# Designing an antibody Fv against a bacterial PIN domain-containing protein

The target is a PIN domain-containing protein from Bacteria: MPLYVLDTDHLSLLQRGNETIGTHLITVSPREIAITVVSLEEQLRGWLAVINKATTSEQRIKAYYRLKEITQGFSELNILDYNQQADKLFEQFRKEKIRIGTQDLRIACIVLAHNGVLLTRNLRDFSQVLGLQTQDWSV

The starting binder is an antibody Fv, its heavy and light chains each numbered sequentially from their first residue: VH: EVQLLESGGGLVQPGGSLRLSCAASGFIFSLYLMSWVRQAPGKGLEWVSAIFPVFDIIYYADSVKGRFTISRDNSKNTLYLQMNSLRAEDTAVYYCAKVNNSRFYWGQGTLVTVSS VL: DIQMTQSPSSLSASVGDRVTITCRASQSVGNRLNWYQQKPGKAPKLLIYAASNLESGVPSRFSGSGSGTDFTLTISSLQPEDFATYYCQQLNLSSGFTFGQGTKVEIK

Computed backbone of the complex, before any changes:
């Protein structure tokens, strides 16, 4: 059974209630769904920015509450590690001058190391990563 | 084995409120989409609501939107349906369902009767 | 909303008969269609998922076919335990998870 790994954009769309991604998710087992630790990092960075921009007492209280909520939600997800195999693949692909962002390449390498299928809207960029299987569940 | 046990049904007057519970066991409750489906006596099945396992993303049928609230408590392995402003047409057996890979797995149901 | 229409609404058949029930969606649902059996006083039981896949423990005399808007449930040789009501259900979340009105299969 394939492991389907949401990239950061797919995760964000699902969090906002995207019905097309939601419909795809009901067709697979929850054990087949994962995210990478890089997507966790990217979401946390975004929430820290929201906290930093809060200018009222109410905004700060709400922002910290949402940070706590998001962290609790992540604890229930299958979060794939950036392991030694992923790092080895990352170093190899960097030498091959692949033109995708560093964080996207780390996501791709995690997915490869775990034999997953990356769920992304950016099929073109990820087609540069040899051996990576991709699908777009936003359509 | 999956077990779902609904409770909280009964007789209520129009305009009243009732809270249904569904106790779940035999699976990791927090991982699965949960749903309510109802069936009026002698009638067909009607989907009511669903709640996703991640970030509690929620959907309602138009017939109950604004009156019913689905929720879950993962620490208690329990699904809830809060039903407000009840109408006679809400009279039905209410089933709790676990959804896995498009497959609905059903409880035994609990009867809600709304009448004067 | 996607409306699901079953045909026939009821039928009478004998043990051993081949039974065919159809379900039509008001717009395409792809293969996102389930079939259920329900006996009086009982919860529905899943028979077929994703239009054509047989649920574990369901006898092979049950089969499903179709895609898009037109779907068929077939019972190749009706057995005494198959007298029940059958429902189709579409699983497109944007339209809810709507059911057909049911087909009652009776002994004759």
């Amino acid at each position: 059974m394939p492991l389907y790994v949401l990239d950061t954009d797919h995760l964000s769309l699902l969090q906002r209630g995207n019905e097309t991604i939601g419909t795809h998710l009901i067709t697979v087992s929850p054990r087949e769904i994962a995210i990478t630790v890089v997507s966790l990092e990217e979401q946390l960075r975004g929430w820290l920015a929201v906290i930093n921009k809060a200018t009222t007492s109410e905004q700060r209280i709400k922002a910290y509450y949402r940070l706590k909520e998001i962290t609790q939600g992540f604890s229930e997800l299958n979060i794939l590690d950036y392991n030694q195999q992923a790092d080895k693949l990352f170093e190899q692909f960097r030498k091959e001058k692949i033109r995708i962002g560093t964080q996207d390449l780390r996501i791709a390498c995690i997915v490869l190391a775990h034999n997953g299928v990356l769920l992304t809207r950016n099929l073109r960029d990820f087609s540069q990563v040899l051996g990576l299987q991709t699908q777009d569940w936003s359509v | 084995e999956v077990q779902l046990l609904e409770s909280g049904g009964g007789l209520v007057q129009p305009g009243g409120s009732l809270r249904l519970s569904c106790a779940a066991s035999g699976f990791i409750f927090s991982l699965y989409l949960m749903s309510w489906v109802r069936q009026a006596p002698g009638k067909g099945l009607e989907w009511v609501s669903a709640i996703f396992p991640v970030f509690d993303i929620i959907y309602y049928a138009d017939s109950v939107k604004g009156r019913f609230t689905i929720s879950r408590d993962n620490s208690k392995n329990t699904l809830y349906l809060q039903m407000n402003s009840l109408r006679a047409e809400d009279t039905a057996v209410y089933y709790c369902a676990k959804v896995n890979n498009s497959r609905f797995y059903w409880g035994q149901g609990t009867l809600v009767t709304v009448s004067s | 909303d996607i409306q699901m229409t079953q045909s026939p609404s009821s039928l009478s058949a004998s043990v051993g008969d081949r039974v065919t029930i159809t379900c039509r969606a008001s717009q395409s649902v792809g293969n996102r269609l389930n079939w259920y059996q329900q006996k009086p006083g009982k919860a529905p039981k899943l028979l077929i998922y994703a239009a054509s896949n047989l649920e574990s423990g369901v006898p092979s005399r049950f089969s499903g076919s179709g895609s898009g808007t037109d779907f068929t449930l077939t019972i190749s040789s009706l057995q005494p335990e198959d007298f029940a009501t059958y429902y189709c259900q579409q699983l497109n979340l944007s339209s809810g998870f709507t059911f057909g009105q049911g087909t009652k299969v009776e002994i004759k």

Every structure and outcome described here comes from computation; no binding has been measured.

Round 1. The first mutation is S102Y in the heavy chain, in CDR-H3. The original serine forms a backbone-to-backbone hydrogen bond with the target's I26, and its side chain adds a second hydrogen bond to that residue's backbone. The binder is altered by S102Y, and its predicted grip on the target is thereby kept about as it was, so the starting design remains the running best. The tyrosine keeps the backbone pairing, gives up the side-chain hydrogen bond and rests against the target's T27 instead. One modest contact has probably been exchanged for another.

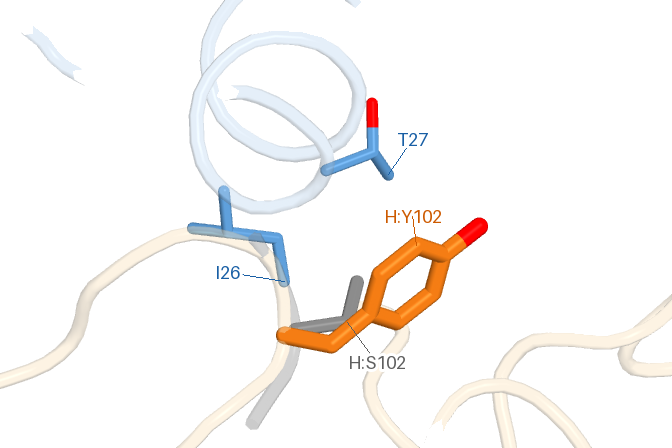
Heavy-chain S102Y beside the target's I26 and T27, with the old side chain in gray, the new one in orange and the target's residues in blue. In every panel, a dashed line is a polar contact in that particular model; only those that persist from model to model count as bonds in the text.

Round 2. The light chain now takes L93K, in CDR-L3. The leucine sits against the target's G22, while its backbone hydrogen-bonds to T23. L93K in the binder: likely a poorer binder than the running best, which stays unchanged. The model cannot place the lysine with any certainty, so no new contact can be named. A plausible reason is that a long, charged chain is a poor replacement for a compact greasy one next to a glycine.

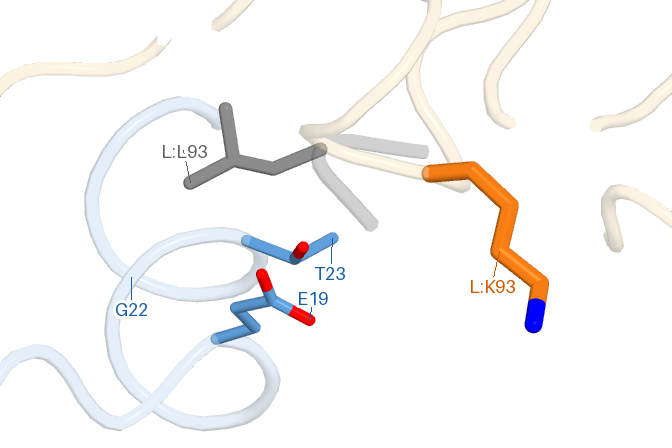
Light-chain L93K, laid onto the earlier design's pose, near the target's E19, G22 and T23.

Round 3. Next comes N101G in the heavy chain, again in CDR-H3. The asparagine shares a backbone-to-backbone hydrogen bond with the target's I26, while its side chain leans on T27 and V28 and hydrogen-bonds to the backbone of V28. With N101G, the overall complex seems more tightly bound, by prediction, and the mutation is carried forward into a new running best. The glycine retains the backbone bond to I26 and nothing else. The contact list alone would suggest a loss, so it does not explain the gain; one possibility is that the smaller residue lets the loop settle more comfortably.

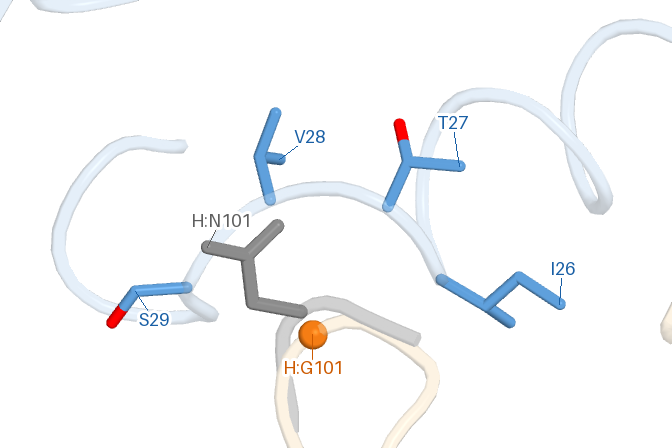
Heavy-chain N101G with the target's I26, T27, V28 and S29.

Round 4. Light-chain position 93 is changed again, this time by L93R. In the running best it is still a leucine, resting on the target's G22 and hydrogen-bonding to T23 through its backbone. The binder is altered by L93R, and its grip on the target is thereby loosened a great deal, according to the prediction. The running best stands. The arginine has no reliable modelled position. Like lysine, it is long and positively charged, which probably suits this small nonpolar contact badly.

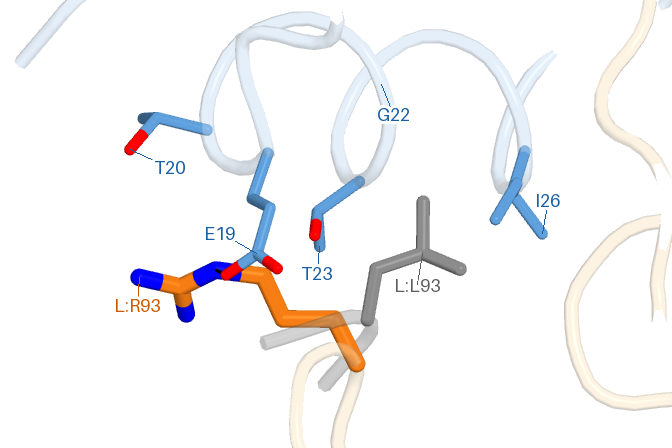
Light-chain L93R with the target's E19, T20, G22, T23 and I26.

Round 5. Attention moves to CDR-H1 with L31Y in the heavy chain. The leucine lies against the target's P30. L31Y in the binder: likely a far poorer binder than the running best, so leucine stays. The tyrosine's placement is too uncertain to read contacts from. Its ring is larger than leucine's side chain and carries a polar hydroxyl, and either feature may be hard to accommodate here, though the model does not show which one matters.

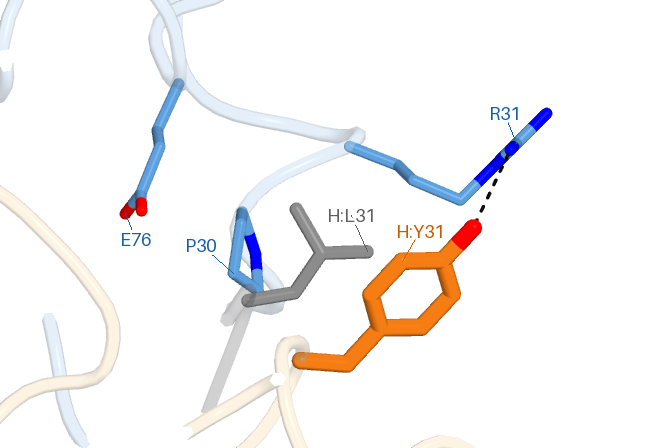
Heavy-chain L31Y near the target's P30, R31 and E76.

Round 6. L93Y returns to the light chain's CDR-L3. The leucine being replaced has the same two partners as before: the target's G22 for its side chain and T23 for its backbone. With L93Y, the overall complex seems much more loosely bound in the prediction, and the running best is kept. The tyrosine, too, lacks a dependable pose. It has no charge, so charge alone cannot account for the trouble at this position; lysine, arginine and tyrosine are all larger than leucine, and size is the likelier common thread.

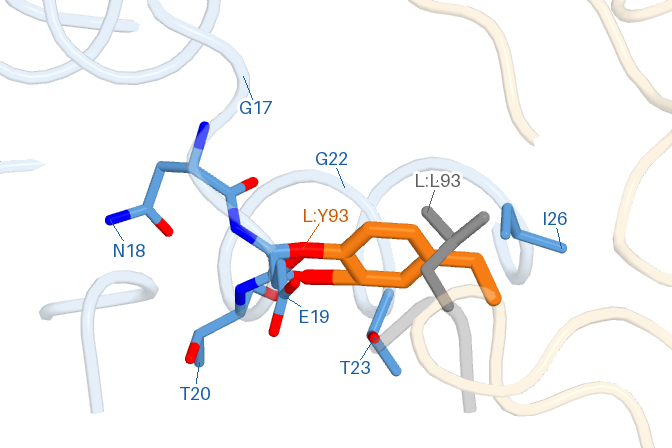
Light-chain L93Y with the target's G17, N18, E19, T20, G22, T23 and I26.

Round 7. The mutation is F97I, also in the light chain's CDR-L3. The phenylalanine packs against the target's I26. The binder is altered by F97I, and its predicted grip on the target is thereby left about the same; phenylalanine remains in the running best. The shorter isoleucine makes no lasting contact with the target. This suggests that the ring's touch on I26 adds little by itself, perhaps because other binder residues already cover that isoleucine.

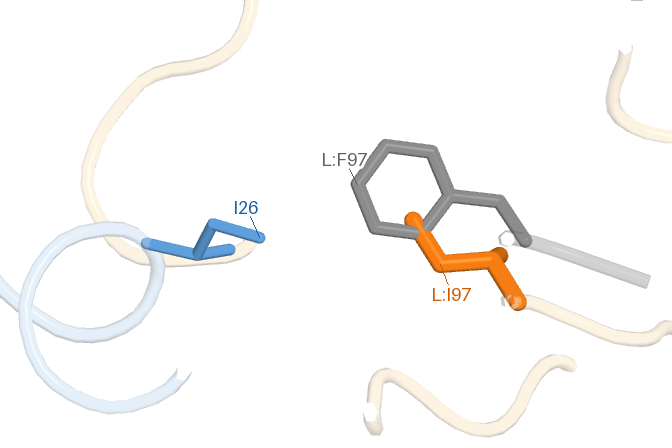
Light-chain F97I beside the target's I26.

Round 8. S102P revisits the heavy chain's CDR-H3. With glycine now next door at 101, the serine's remaining listed contact is the backbone-to-backbone hydrogen bond with the target's I26. S102P in the binder: likely a poorer binder than the running best, which is retained. The proline cannot be positioned confidently, and the backbone bond is no longer seen. Proline has a rigid ring and lacks the usual backbone N–H, so it is probably a bad fit where the backbone itself does the work.

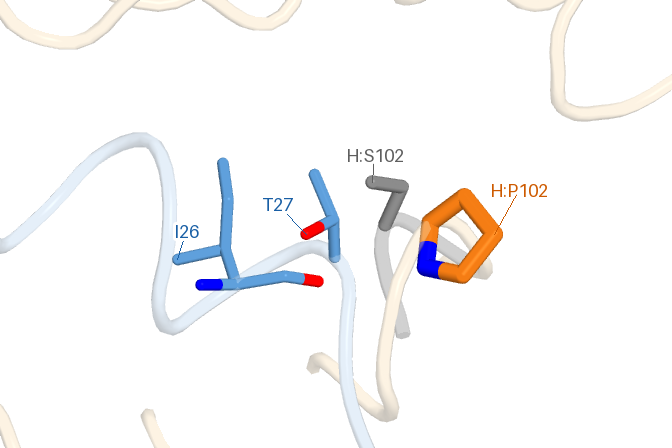
Heavy-chain S102P near the target's I26 and T27.

Round 9. A little earlier in the same heavy-chain loop, the mutation is N100S. The asparagine only grazes the target's S29 and P30. With N100S, the overall complex seems more loosely bound, as modelled, and asparagine stays in the running best. The serine has no trustworthy pose. Such slight original contacts do not readily explain the drop; the shorter side chain may simply reach less far, but that is a tentative reading.

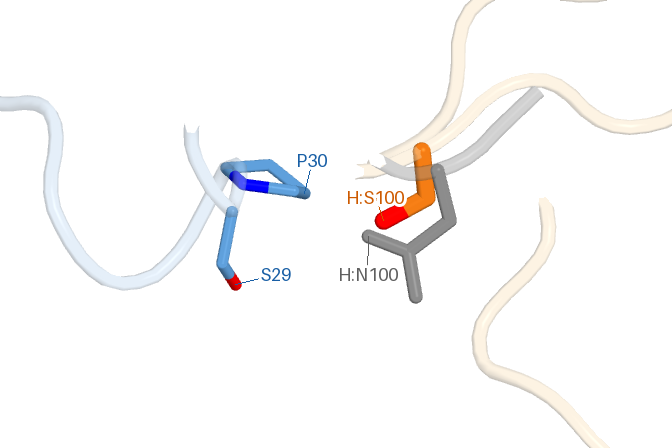
Heavy-chain N100S with the target's S29 and P30.

Round 10. L33F goes into the heavy chain's CDR-H1. The leucine makes only marginal contact with the target's I26. The binder is altered by L33F, and its grip on the target is thereby predicted to stay much as it was, so the mutation is not carried forward. The phenylalanine does settle against I26, and the heavy chain's F52 gains contact with the target's L14. Extra greasy contact evidently brings no clear predicted benefit here, possibly because the area is already well covered.

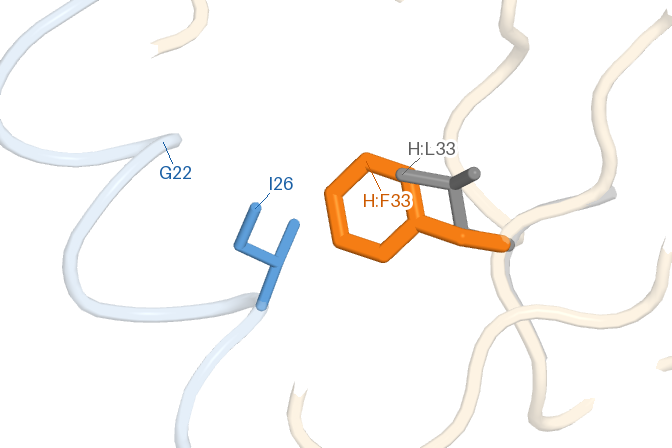
Heavy-chain L33F with the target's G22 and I26.

Round 11. F29D also falls in the heavy chain's CDR-H1. The phenylalanine has no stable contact with the target. F29D in the binder: likely a far better binder than the running best, and it becomes the new one, joining N101G. The aspartate rests against the target's P30. Around it, heavy L31 adds contacts with the target's I33 and L77, and L33 now packs on I26, while V54 leaves E76. The gain probably owes more to this improved greasy packing than to the aspartate's own touch, though why the swap brings it about is not evident from the contacts.

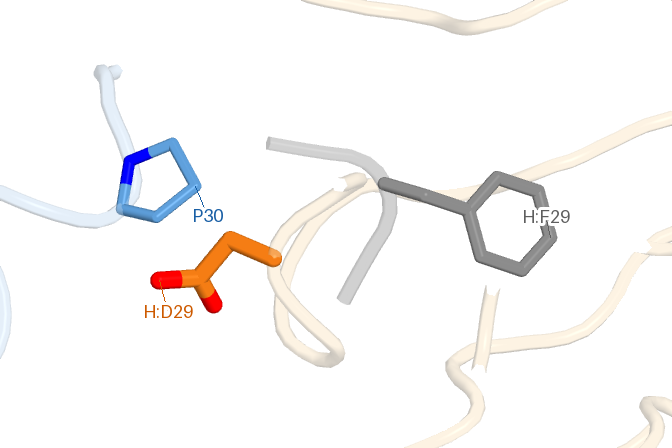
Heavy-chain F29D near the target's P30, with the old binder laid onto the new pose.

Round 12. Y32W changes another CDR-H1 residue of the heavy chain. The tyrosine packs on the target's P30. With Y32W, the overall complex seems far more loosely bound, by prediction, and tyrosine is kept. On paper the tryptophan is busy: it touches the target's L25, P30 and I33, and its side chain hydrogen-bonds to the backbones of L25 and V28. Heavy L31, F55 and N100 also pick up contacts, with E76, L14 and S29 respectively. But L31 lets go of P30 and I33, and S30 loses its hydrogen bond to E76. The bulkier ring system has probably pushed its neighbors out of place.

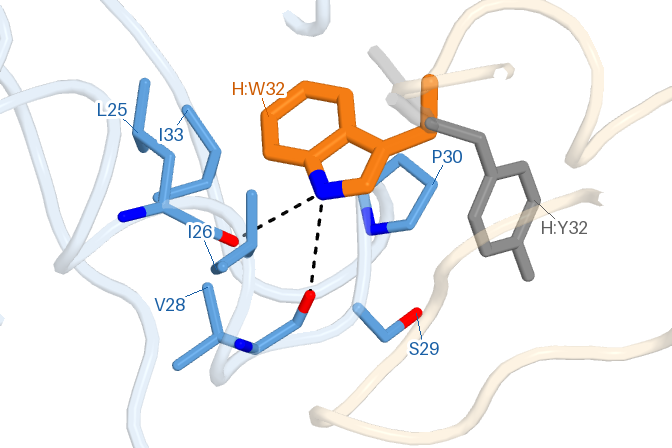
Heavy-chain Y32W with the target's L25, I26, V28, S29, P30 and I33.

Round 13. S102G is a third change at this heavy-chain CDR-H3 position. The serine still offers its backbone-to-backbone hydrogen bond to the target's I26. The binder is altered by S102G, and its computed grip on the target is thereby essentially unchanged; serine remains in the running best. The glycine makes the same backbone bond. That fits the idea that the side chain at 102 matters little so long as the backbone can pair.

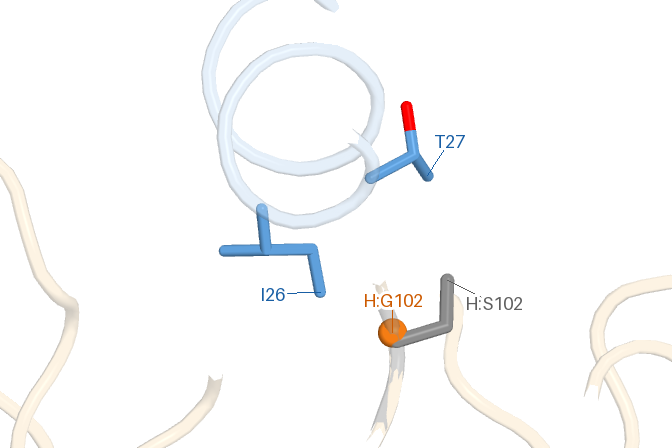
Heavy-chain S102G beside the target's I26 and T27.

Round 14. L31N tests the heavy-chain leucine that now packs on the target's P30, I33 and L77. L31N in the binder: likely a far poorer binder than the running best, which is left alone. The asparagine still touches P30, and its side chain gains a hydrogen bond to the backbone of E76. However, the contacts with I33 and L77 are gone, and neighboring D29 comes away from P30. One polar bond apparently does not repay the lost greasy surface.

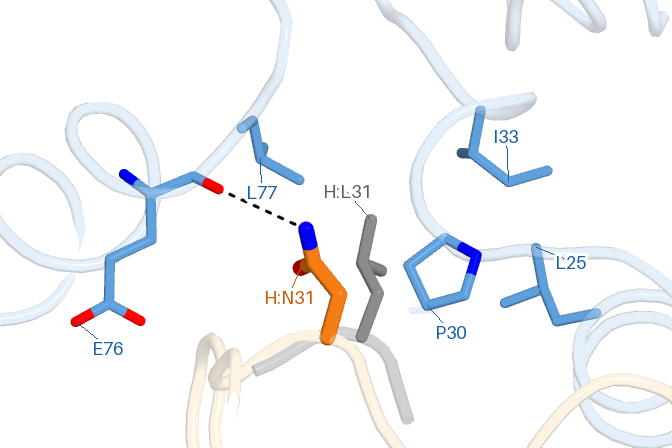
Heavy-chain L31N with the target's L25, P30, I33, E76 and L77.

Round 15. V99I is a small enlargement in the heavy chain's CDR-H3. The valine packs on the target's I26. With V99I, the overall complex seems about as tightly bound as before, in the model's estimate, and valine stays in place. The isoleucine packs on the same residue. Both side chains are branched and greasy, so the extra carbon probably changes little.

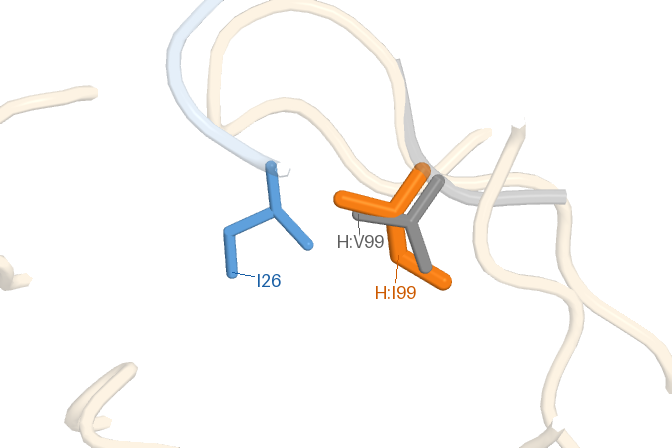
Heavy-chain V99I beside the target's I26.

Round 16. G101Y replaces the glycine brought in earlier in the heavy chain's CDR-H3, whose one contact is the backbone-to-backbone hydrogen bond with the target's I26. The binder is altered by G101Y, and its grip on the target is thereby predicted to be about the same, so glycine stays. The tyrosine keeps the backbone bond, packs on the target's V28, S29 and E32, and hydrogen-bonds to E32. Meanwhile the heavy chain's D56 ends up close to the target's E69, and two negative charges repel. That may offset part of what the tyrosine adds.

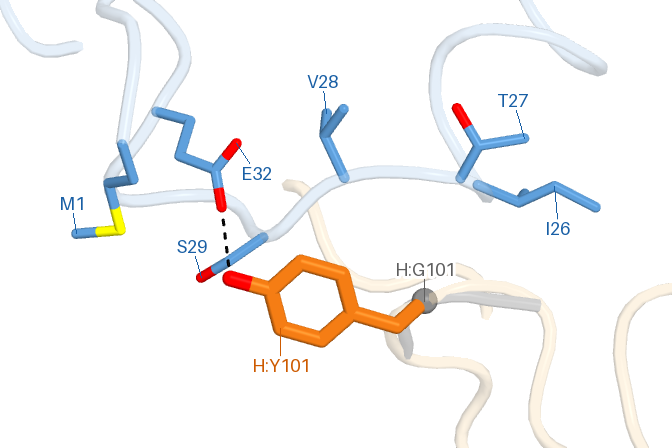
Heavy-chain G101Y with the target's M1, I26, T27, V28, S29 and E32.

Round 17. The mutation is F52M, in the heavy chain's CDR-H2. The phenylalanine packs on the target's G22, L25 and I26. F52M in the binder: likely a far poorer binder than the running best, so phenylalanine is kept. The methionine holds on to L25 alone. It is greasy too, but slim and flexible, and probably cannot fill the space that the broad, rigid ring does.

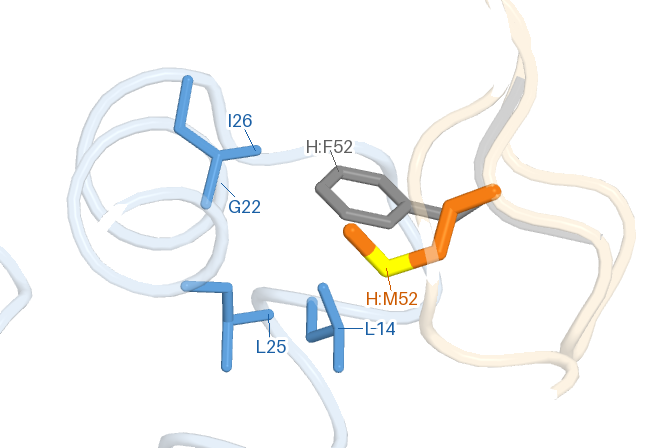
Heavy-chain F52M with the target's L14, G22, L25 and I26.

The overall best is therefore the design from round 11, which carries N101G and F29D in the heavy chain and is predicted to bind far better than the start: VH: EVQLLESGGGLVQPGGSLRLSCAASGFIDSLYLMSWVRQAPGKGLEWVSAIFPVFDIIYYADSVKGRFTISRDNSKNTLYLQMNSLRAEDTAVYYCAKVNGSRFYWGQGTLVTVSS VL: DIQMTQSPSSLSASVGDRVTITCRASQSVGNRLNWYQQKPGKAPKLLIYAASNLESGVPSRFSGSGSGTDFTLTISSLQPEDFATYYCQQLNLSSGFTFGQGTKVEIK

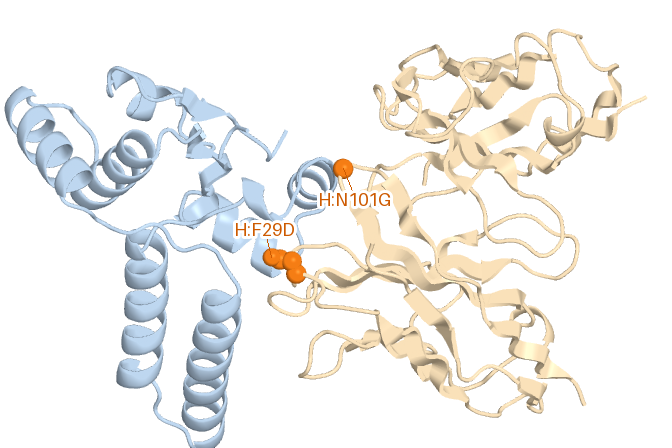
The whole final complex, with the target in pale blue, the binder in pale orange and the side chains that differ from the start as orange spheres.

## What this target wants from a binder

The predictions favor a greasy heavy-chain surface. Position 31 wants leucine, which reaches the target's P30, I33 and L77; tyrosine and asparagine both fare much worse. Position 52 wants the broad ring of phenylalanine against G22, L25 and I26, not methionine. Position 32 favors tyrosine on P30 over the bulkier tryptophan. Aspartate at 29 is strongly favored over phenylalanine, though its own contact is small.

In CDR-H3, the backbone bonds to I26 deserve protection. Position 102 tolerates serine, glycine or tyrosine, but not proline. At 101, glycine is favored over asparagine, yet tyrosine does about as well as glycine, so smallness is not a strict rule. Position 100 favors asparagine over serine, for reasons that remain unclear.

On the light chain, position 93 wants a compact leucine beside G22; lysine, arginine and tyrosine should be avoided. Some greasy positions are forgiving: isoleucine does about as well as phenylalanine at light 97 or valine at heavy 99, and in the design before F29D, phenylalanine matches leucine at heavy 33.

The target's E76 also draws polar and positive partners in the final model: heavy S30 hydrogen-bonds to it, and R72 and K76 form salt bridges. None of these three was mutated, so their worth is an expectation drawn from the contacts. The broader caution is that more contacts do not guarantee a better prediction, as tryptophan at heavy 32 shows.